Q: A loop aspartate stands out at this site, meeting an arginine from one binder helix and an asparagine from the other. It belongs to the target, a CVNH domain-containing protein from Rhizobiaceae.

The target sequence is: MRSLALFAACGCVSGVSIAAPTFLDGAYGNAEGCIYAKTGESSGADAFFLLNDEGITTATAYCQFEGTAAKTASGFSIRTRCDAEGEVGPKETVALDRSAMGYTIRFNDGTTWGPLSQCRR

The starting minibinder, 89 residues long, is: SAIAETEREFRAIRAIQKELFKESRETRRQLREFRARAAARGMGPSHPAVRRVERQFRKRIQYLNREIAKYMALYRRVEKLLDALLAAA

Here is the predicted structure of the unmutated complex.
């Protein structure tokens, strides 16, 4: 079985790409994030959030997921590193908390993004 | 080589992103300064002259946000291509 990594976390054997497994049942976002997921284009709105198996995309940041998501009581946890405004931040484990509203992303410092609703197909 | 070309494209995309973020920060700084000057003159957000200038800034910021989103999408596509090329090597 091949797991899709956001960016291959380990080159364990000659040329084999490691892909992170799909752990979400689709993409999640606010309205602008879901439009971006479908079209690849942004209206230019500041409030743009997209969560998928590869990471978190906002108007000013891209947070790459690394490794395998671990299931938790409220959803998942996964390692990530954010490139924000041209600067690479430290790796941290983020929580993806599921509710009726979708997912809320929770960082180590208590910052949250969301809740993000599942994007329509 | 295809890998070397892809790495060059990746670096070019990152350079463009850096410049776009710099321009976005400067534009937002200029808007803050404009708002401060308007407030000092008693001109609030509803004043027609303030609304005209804020509309110009909003259009510029939206343009920059669209460009940033475009280059993030290009970044991800080029990165996937590089991963595929490395896997095939």
């Amino acid at each position: 079985m091949r797991s899709l990594a956001l960016f291959a976390a380990c080159g364990c054997v000659s040329g084999v790409s490691i892909a992170a497994p799909t752990f979400l049942d689709g993409a999640y976002g606010n309205a602008e994030g879901c439009i971006y997921a479908k079209t690849g284009e942004s209206s230019g709105a500041d409030a743009f959030f997209l969560l998928n198996d590869e990471g978190i995309t906002t108007a000013t940041a891209y947070c790459q997921f690394e490794g395998t998501a671990a299931k938790t009581a409220s959803g998942f946890s996964i390692r990530t590193r954010c490139d924000a405004e041209g600067e690479v931040g430290p790796k941290e484990t983020v929580a993806l908390d599921r509710s009726a509203m979708g997912y809320t992303i929770r960082f180590n410092d208590g910052t949250t993004w969301g809740p993000l609703s599942q994007c329509r197909r | 080589s295809a890998i070397a070309e892809t790495e060059r494209e990746f670096r070019a995309i990152r350079a463009i992103q850096k410049e776009l973020f710099k321009e976005s920060r400067e534009t937002r700084r200029q808007l803050r300064e404009f708002r401060a000057r308007a407030a000092a003159r008693g001109m609030g957000p509803s004043h027609p002259a303030v609304r005209r200038v804020e509309r110009q800034f909003r259009k510029r910021i939206q343009y920059l946000n669209r460009e940033i989103a475009k280059y993030m999408a290009l970044y991800r596509r080029v990165e996937k291509l590089l991963d595929a090329l490395l896997a095939a090597a």

How do they fit together?

A: Every structure and binding effect here comes from computation, not measurement. That aspartate is target D46, and its partners are binder R28 and N65. The binder's first helix also meets target T60, D83, E85 and G86. Its second runs along the target's S42 to G44 loop and on toward Y36, Y62 and E54.

Q: With the starting design as the current lead, tell me if N65H compromises binding.

A: Yes, predicted binding is compromised. Binder N65, on the second helix, rests against target G44 and hydrogen bonds to its backbone and to target D46. A histidine ring may be unable to match that amide's geometry, though the variant has no reliable pose to confirm this.

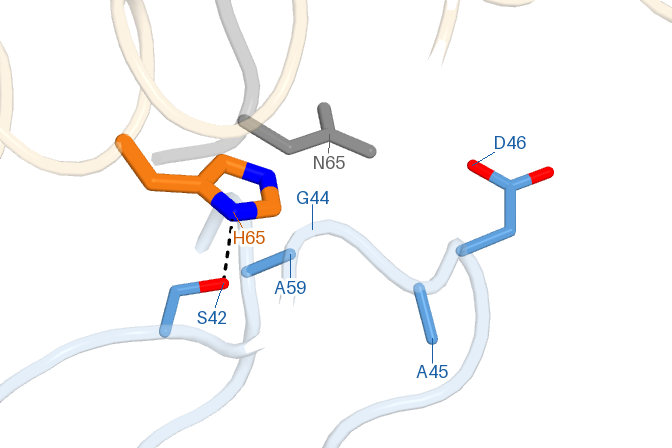
N65H is shown near target G44, A45 and D46, with the old side chain gray, the new one orange and target residues blue. Only one of the repeated predictions is pictured each time, with dashes for its possible hydrogen bonds; the text goes by what most predictions agree on, which may be fewer bonds.

Q: Is the M72Y/R76S design a worse binder than the current lead?

A: Yes, it is predicted to bind worse. On the lead's second helix, M72 lies against target T60 and A61, and R76 against target Y62. Tyrosine could crowd the first spot and serine fall short of the second, but the new placement is uncertain and neither mutation can be blamed alone.

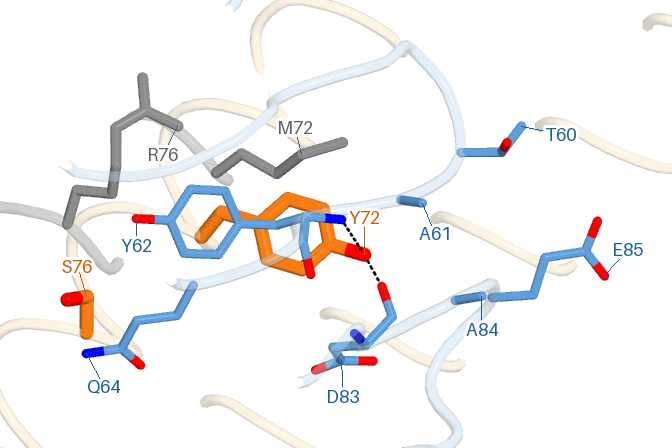
M72Y/R76S is shown with target T60, A61 and Y62.

Q: Does R14H/F21R bind more tightly or more loosely than the current lead?

A: More loosely, by prediction. On the binder's first helix, R14 forms a salt bridge with target D83, while F21 covers target T60, E85 and G86. The mutations give up a dependable positive charge at one position and an aromatic face at the other. Either could matter, and the new contacts are unresolved.

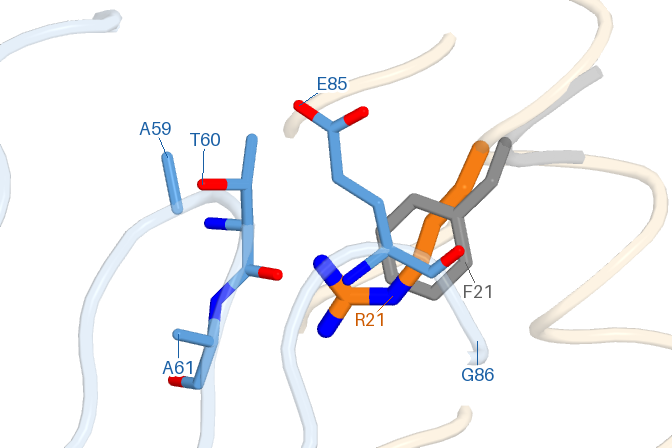
F21R is laid onto the earlier design's pose, near target T60, E85 and G86.

Q: N65L: good idea or bad idea for binding?

A: Bad idea; computed binding drops, and no convincing pose emerges. Leucine is close to asparagine in size, but its side chain cannot hydrogen bond to target G44 or D46. That suggests filling the space is not enough.

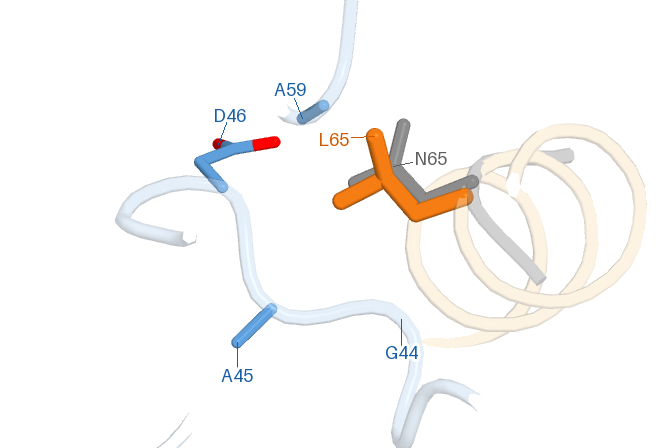
N65L is laid onto the earlier design's pose, beside target G44, A45 and D46.

Q: Would the binder bind better or worse after N65K?

A: Worse, the prediction says. Lysine might seem a natural partner for target D46, but it is longer than asparagine and can only donate hydrogen bonds. The variant's placement is unclear, so it is an inference that the amide's fit against this loop matters more than charge.

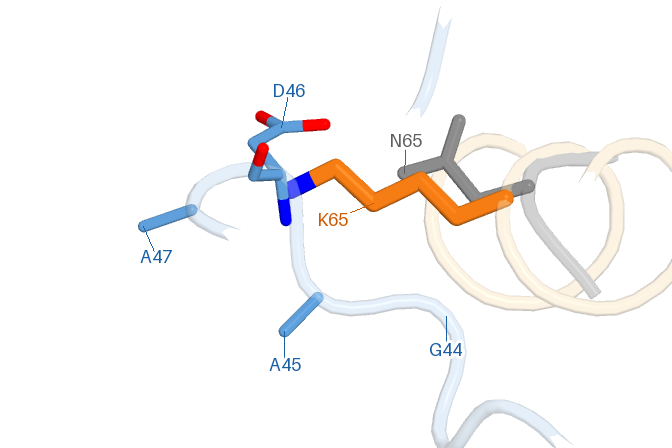
N65K is laid onto the earlier design's pose, beside target G44, D46 and A47.

Q: I'm deciding whether to order Q62T. Does it bind better or worse than the current lead?

A: Worse; expected binding drops. Binder Q62, on the second helix, leans on target G44. Threonine is shorter, branched near the backbone and less suited to a helix, so it may lose that reach. There is no trustworthy pose to check.

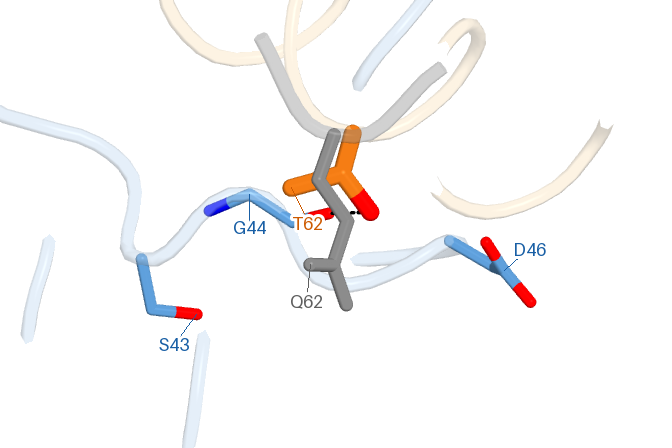
Q62T is shown with target S43, G44 and D46.

Q: Tell me if R76D compromises binding.

A: Yes, modelled binding suffers. Binder R76 lays its long side chain against target Y62. Aspartate probably cannot reach as far, and it brings negative charge toward target E54, although where this design would sit is uncertain.

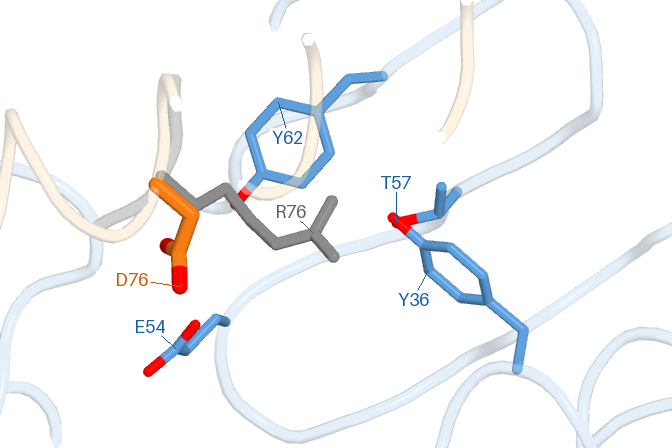
R76D is laid onto the earlier design's pose, near target Y36, E54 and Y62.

Q: Is the binder worse after Q62R than the current lead is?

A: No, it is predicted to bind far better, and this design becomes the current lead. Binder R62 touches target G44 as the glutamine does, but the pose shifts. Binder R14 now also meets target G86, while binder R66 loses its hydrogen bond to the target S43 backbone and binder A69 loses its hold on target Y36. A long, positive side chain may suit a loop carrying target D46, but the contacts alone don't explain so large a gain.

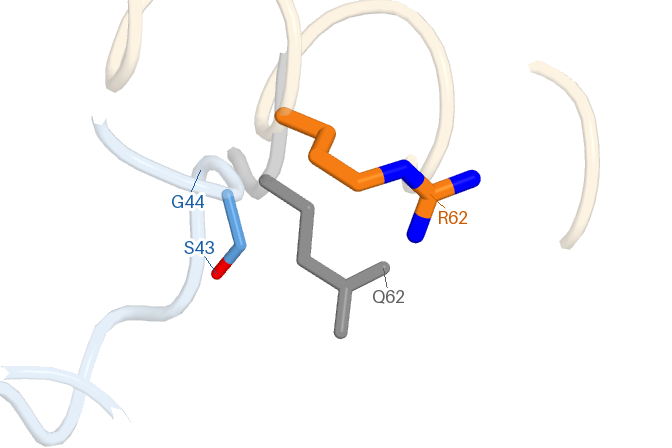
Q62R is shown with target S43 and G44.

Q: Does M72H bind more tightly or more loosely than the current lead?

A: More loosely, as modelled. Binder M72 contacts target T60 and A61, whereas histidine meets target Y62 in a shifted pose. Binder R25 engages target E85 more closely, but binder R14 leaves target G86. Flexible, nonpolar methionine plausibly fits this surface better than a rigid, polar ring.

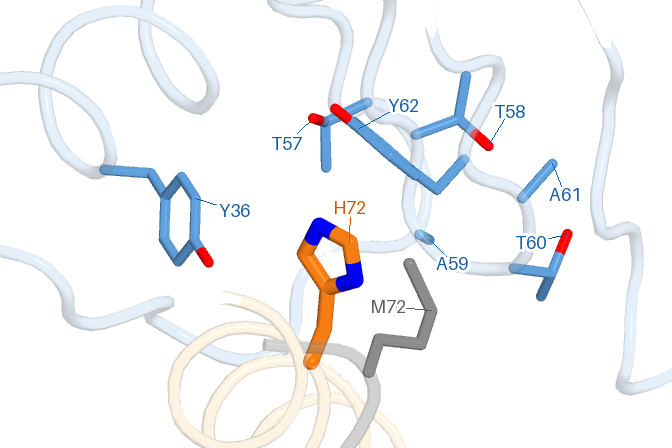
M72H is shown with target T60, A61 and Y62.

Q: E5L/R62K: good idea or bad idea?

A: Bad idea; predicted binding drops sharply. Binder position 5, on the first helix, has no lasting target contact either way. Binder K62 meets target S43 instead of G44, and the pose moves. Binder A69 regains target Y36, but binder R66 comes off target S42, and binder M72 off target T60. Lysine seems a poor substitute for arginine here, though E5L may share the blame.

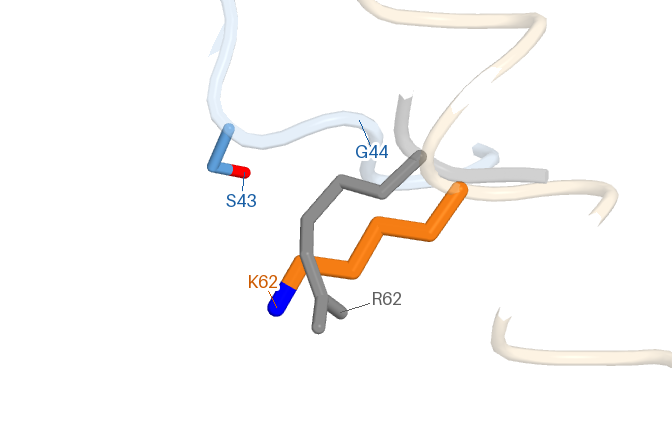
R62K is shown with target S43 and G44.

Q: Would the binder bind better or worse after A69L?

A: Far worse, according to the prediction. Binder A69, on the second helix, only grazes target Y36 and S42, and the leucine variant finds no dependable pose. The larger side chain may not be accommodated as this lead sits on the target.

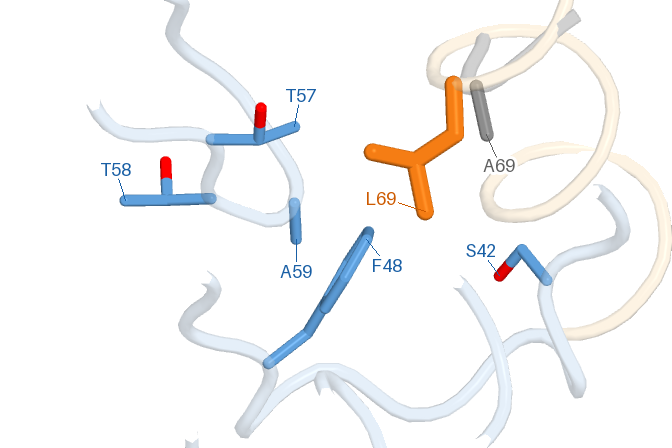
A69L is laid onto the earlier design's pose, near target S42, F48 and T57.

Q: Suppose I order N65L, now alongside R62. Does it bind better or worse than the current lead?

A: Far worse in computed binding, and again with no settled pose. Binder N65 still hydrogen bonds to target G44 and D46 in the lead, and R62 apparently cannot make up for removing that amide.

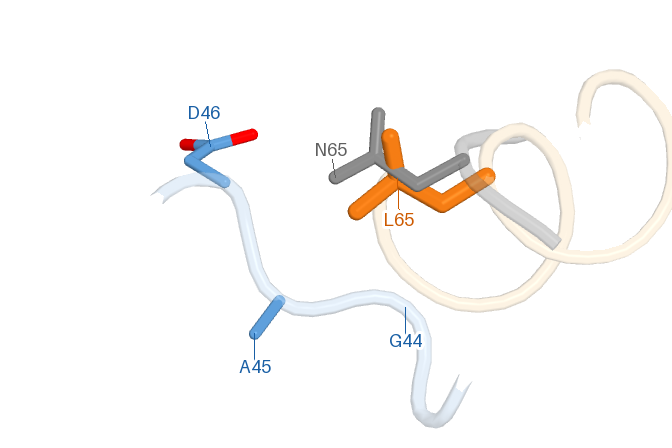
N65L is laid onto the earlier design's pose, next to target G44, A45 and D46.

Q: Tell me if F21K compromises binding.

A: Yes, it is predicted to do so severely. The ring of binder F21 lies across target T60, E85 and G86, while lysine's contacts can't be established. Despite the nearby glutamate, this spot seems to prefer a broad nonpolar face to a positive charge, which also fits the R14H/F21R result.

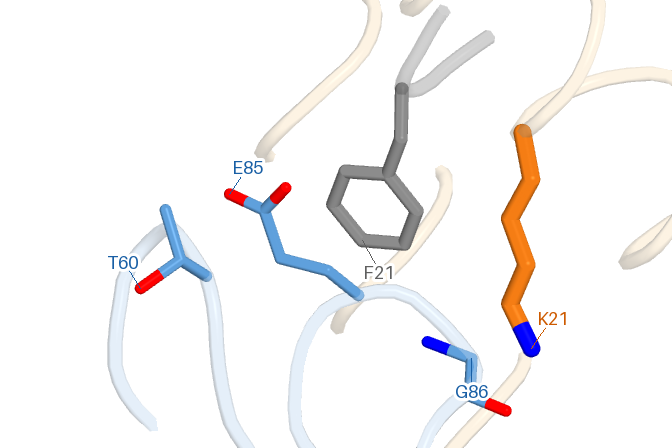
F21K is shown with target T60, E85 and G86.

Q: Is F10L/V78A a worse binder than the current lead?

A: No, it is expected to bind better, so both mutations join Q62R in the current lead. Binder position 10 is on the first helix and 78 on the second, and neither keeps contact with the target before or after. Smaller side chains might change how the helices settle together, but the contacts don't explain the gain or say which mutation supplies it.

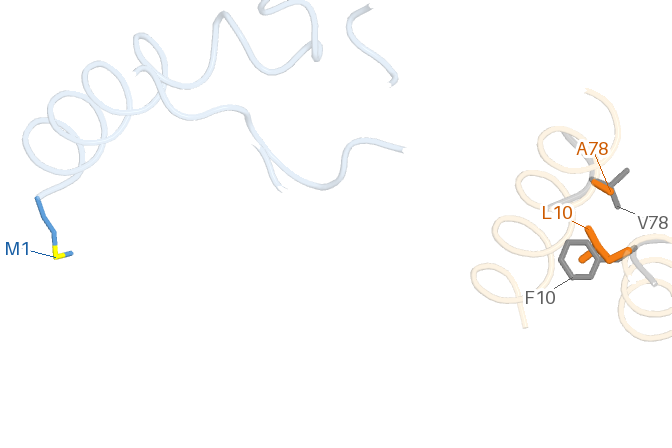
F10L/V78A is shown with target M1.

Q: Does R28H bind more tightly or more loosely than the current lead?

A: Much more loosely, by prediction. Binder R28 forms a salt bridge with target D46, whereas histidine, shorter and mostly neutral, makes no stable contact. Binder K18 also slips off target G86. Binder R62 gains a hydrogen bond to the target S43 backbone, which appears to be little compensation for the lost charge pair.

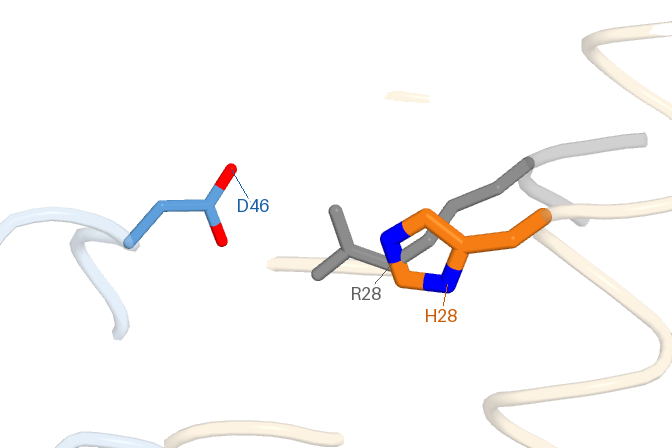
R28H is shown with target D46.

Q: R55A/L81R in the binder: good idea or bad idea?

A: Bad idea; modelled binding drops. Neither of these second-helix positions engages the target consistently in either design, yet binder K18 loses its contact with target G86 and its salt bridge to target E87. The effect looks indirect and can't be assigned to one mutation.

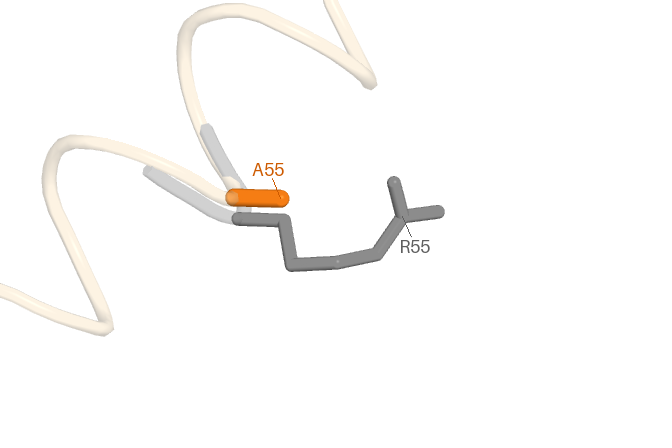
R55A is shown with no target residue close enough to be drawn.

Q: Would the binder bind better or worse after A69L, now that it carries F10L/V78A?

A: Better, the prediction says, and this design becomes the current lead. Where binder A69 merely brushes target S42, leucine settles against target F48, a natural hydrophobic partner. Binder R66 recovers its hydrogen bond to the target S43 backbone, though binder M72 leaves target T60 and binder R14 comes near the like charge of target R81.

The same mutation is predicted to be very harmful without F10L/V78A. That pair may let the helices present leucine in a way the target can accept, though the mechanism isn't clear.

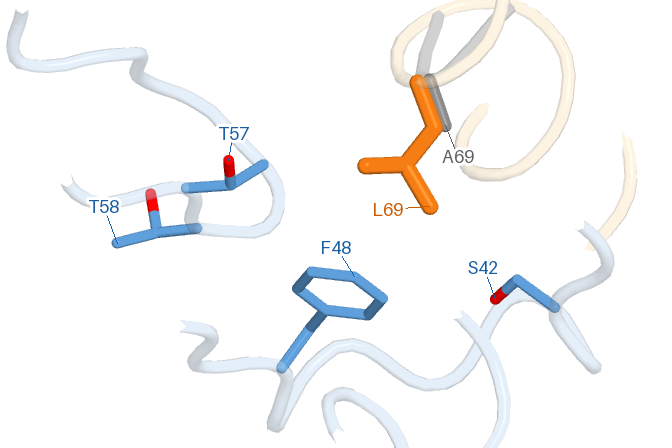
A69L is shown with the old binder laid onto the new pose, near target S42, F48 and T57.

Q: I'm weighing an order for R14P. Does it bind better or worse than the current lead?

A: Worse; predicted binding falls steeply. Binder R14 lies against target D83 and G86, with a salt bridge to the former and a hydrogen bond to the latter's backbone. Proline only skims target G86 and may also distort the first helix. Added contact between binder K18 and target E87, and between binder L69 and target Y36, doesn't rescue the design.

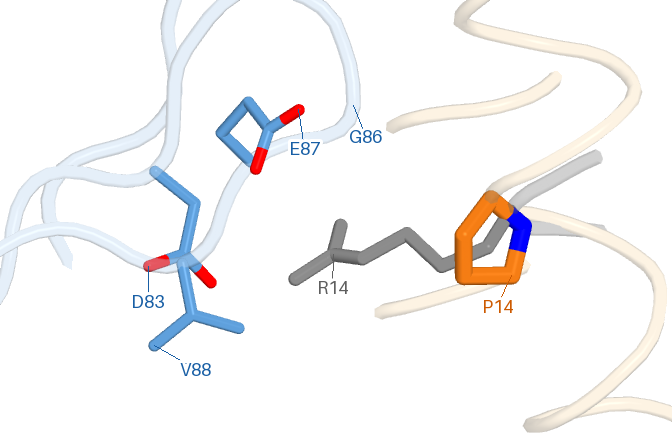
R14P is shown with target D83, G86 and E87.

Q: Which design comes out best overall?

A: The one carrying F10L/Q62R/A69L/V78A. It is predicted to bind far better than the start, and its interface is modelled with confidence.

Its sequence is: SAIAETERELRAIRAIQKELFKESRETRRQLREFRARAAARGMGPSHPAVRRVERQFRKRIRYLNREILKYMALYRRAEKLLDALLAAA

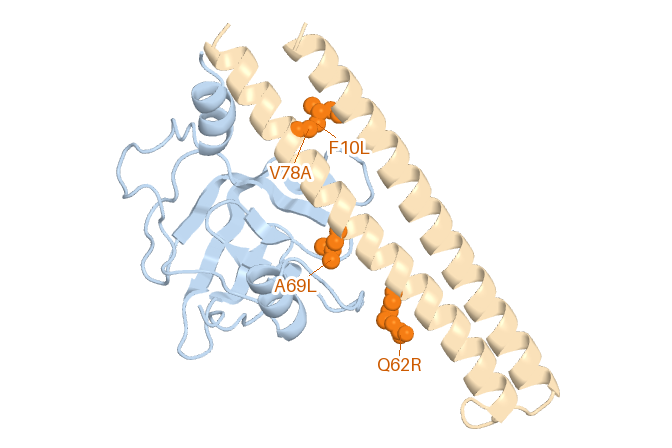
The whole final complex is shown with the target pale blue, the binder pale orange and the side chains that differ from the start as orange spheres.

Q: So what does this target want from a binder?

A: The predictions favor a first helix that offers long, positive side chains to the target's acids: R14 to target D83, K18 to target E87, R25 to target E85 and R28 to target D46. Among them sits aromatic F21, against target T60 and E85.

On the second helix, they favor arginine at 62 against target G44, asparagine at 65 hydrogen bonding to target G44 and D46, flexible methionine at 72 on target A61, and arginine at 76 on target Y62. Leucine at 69 reaches target F48, but helps only in the design carrying F10L/V78A. Binder R66 lines target S42 and S43, while binder E79 and K80 pair with target R81 and E54, though no mutation probes these three, or K18 and R25.

The predictions disfavor proline at binder position 14, positive charge at 21, histidine at 28, threonine and probably lysine at 62, histidine, leucine or lysine at 65, rings at 72, and aspartate at 76. They also caution against adding a positive charge just because an acid is near, and against assuming that positions away from the interface are free to change.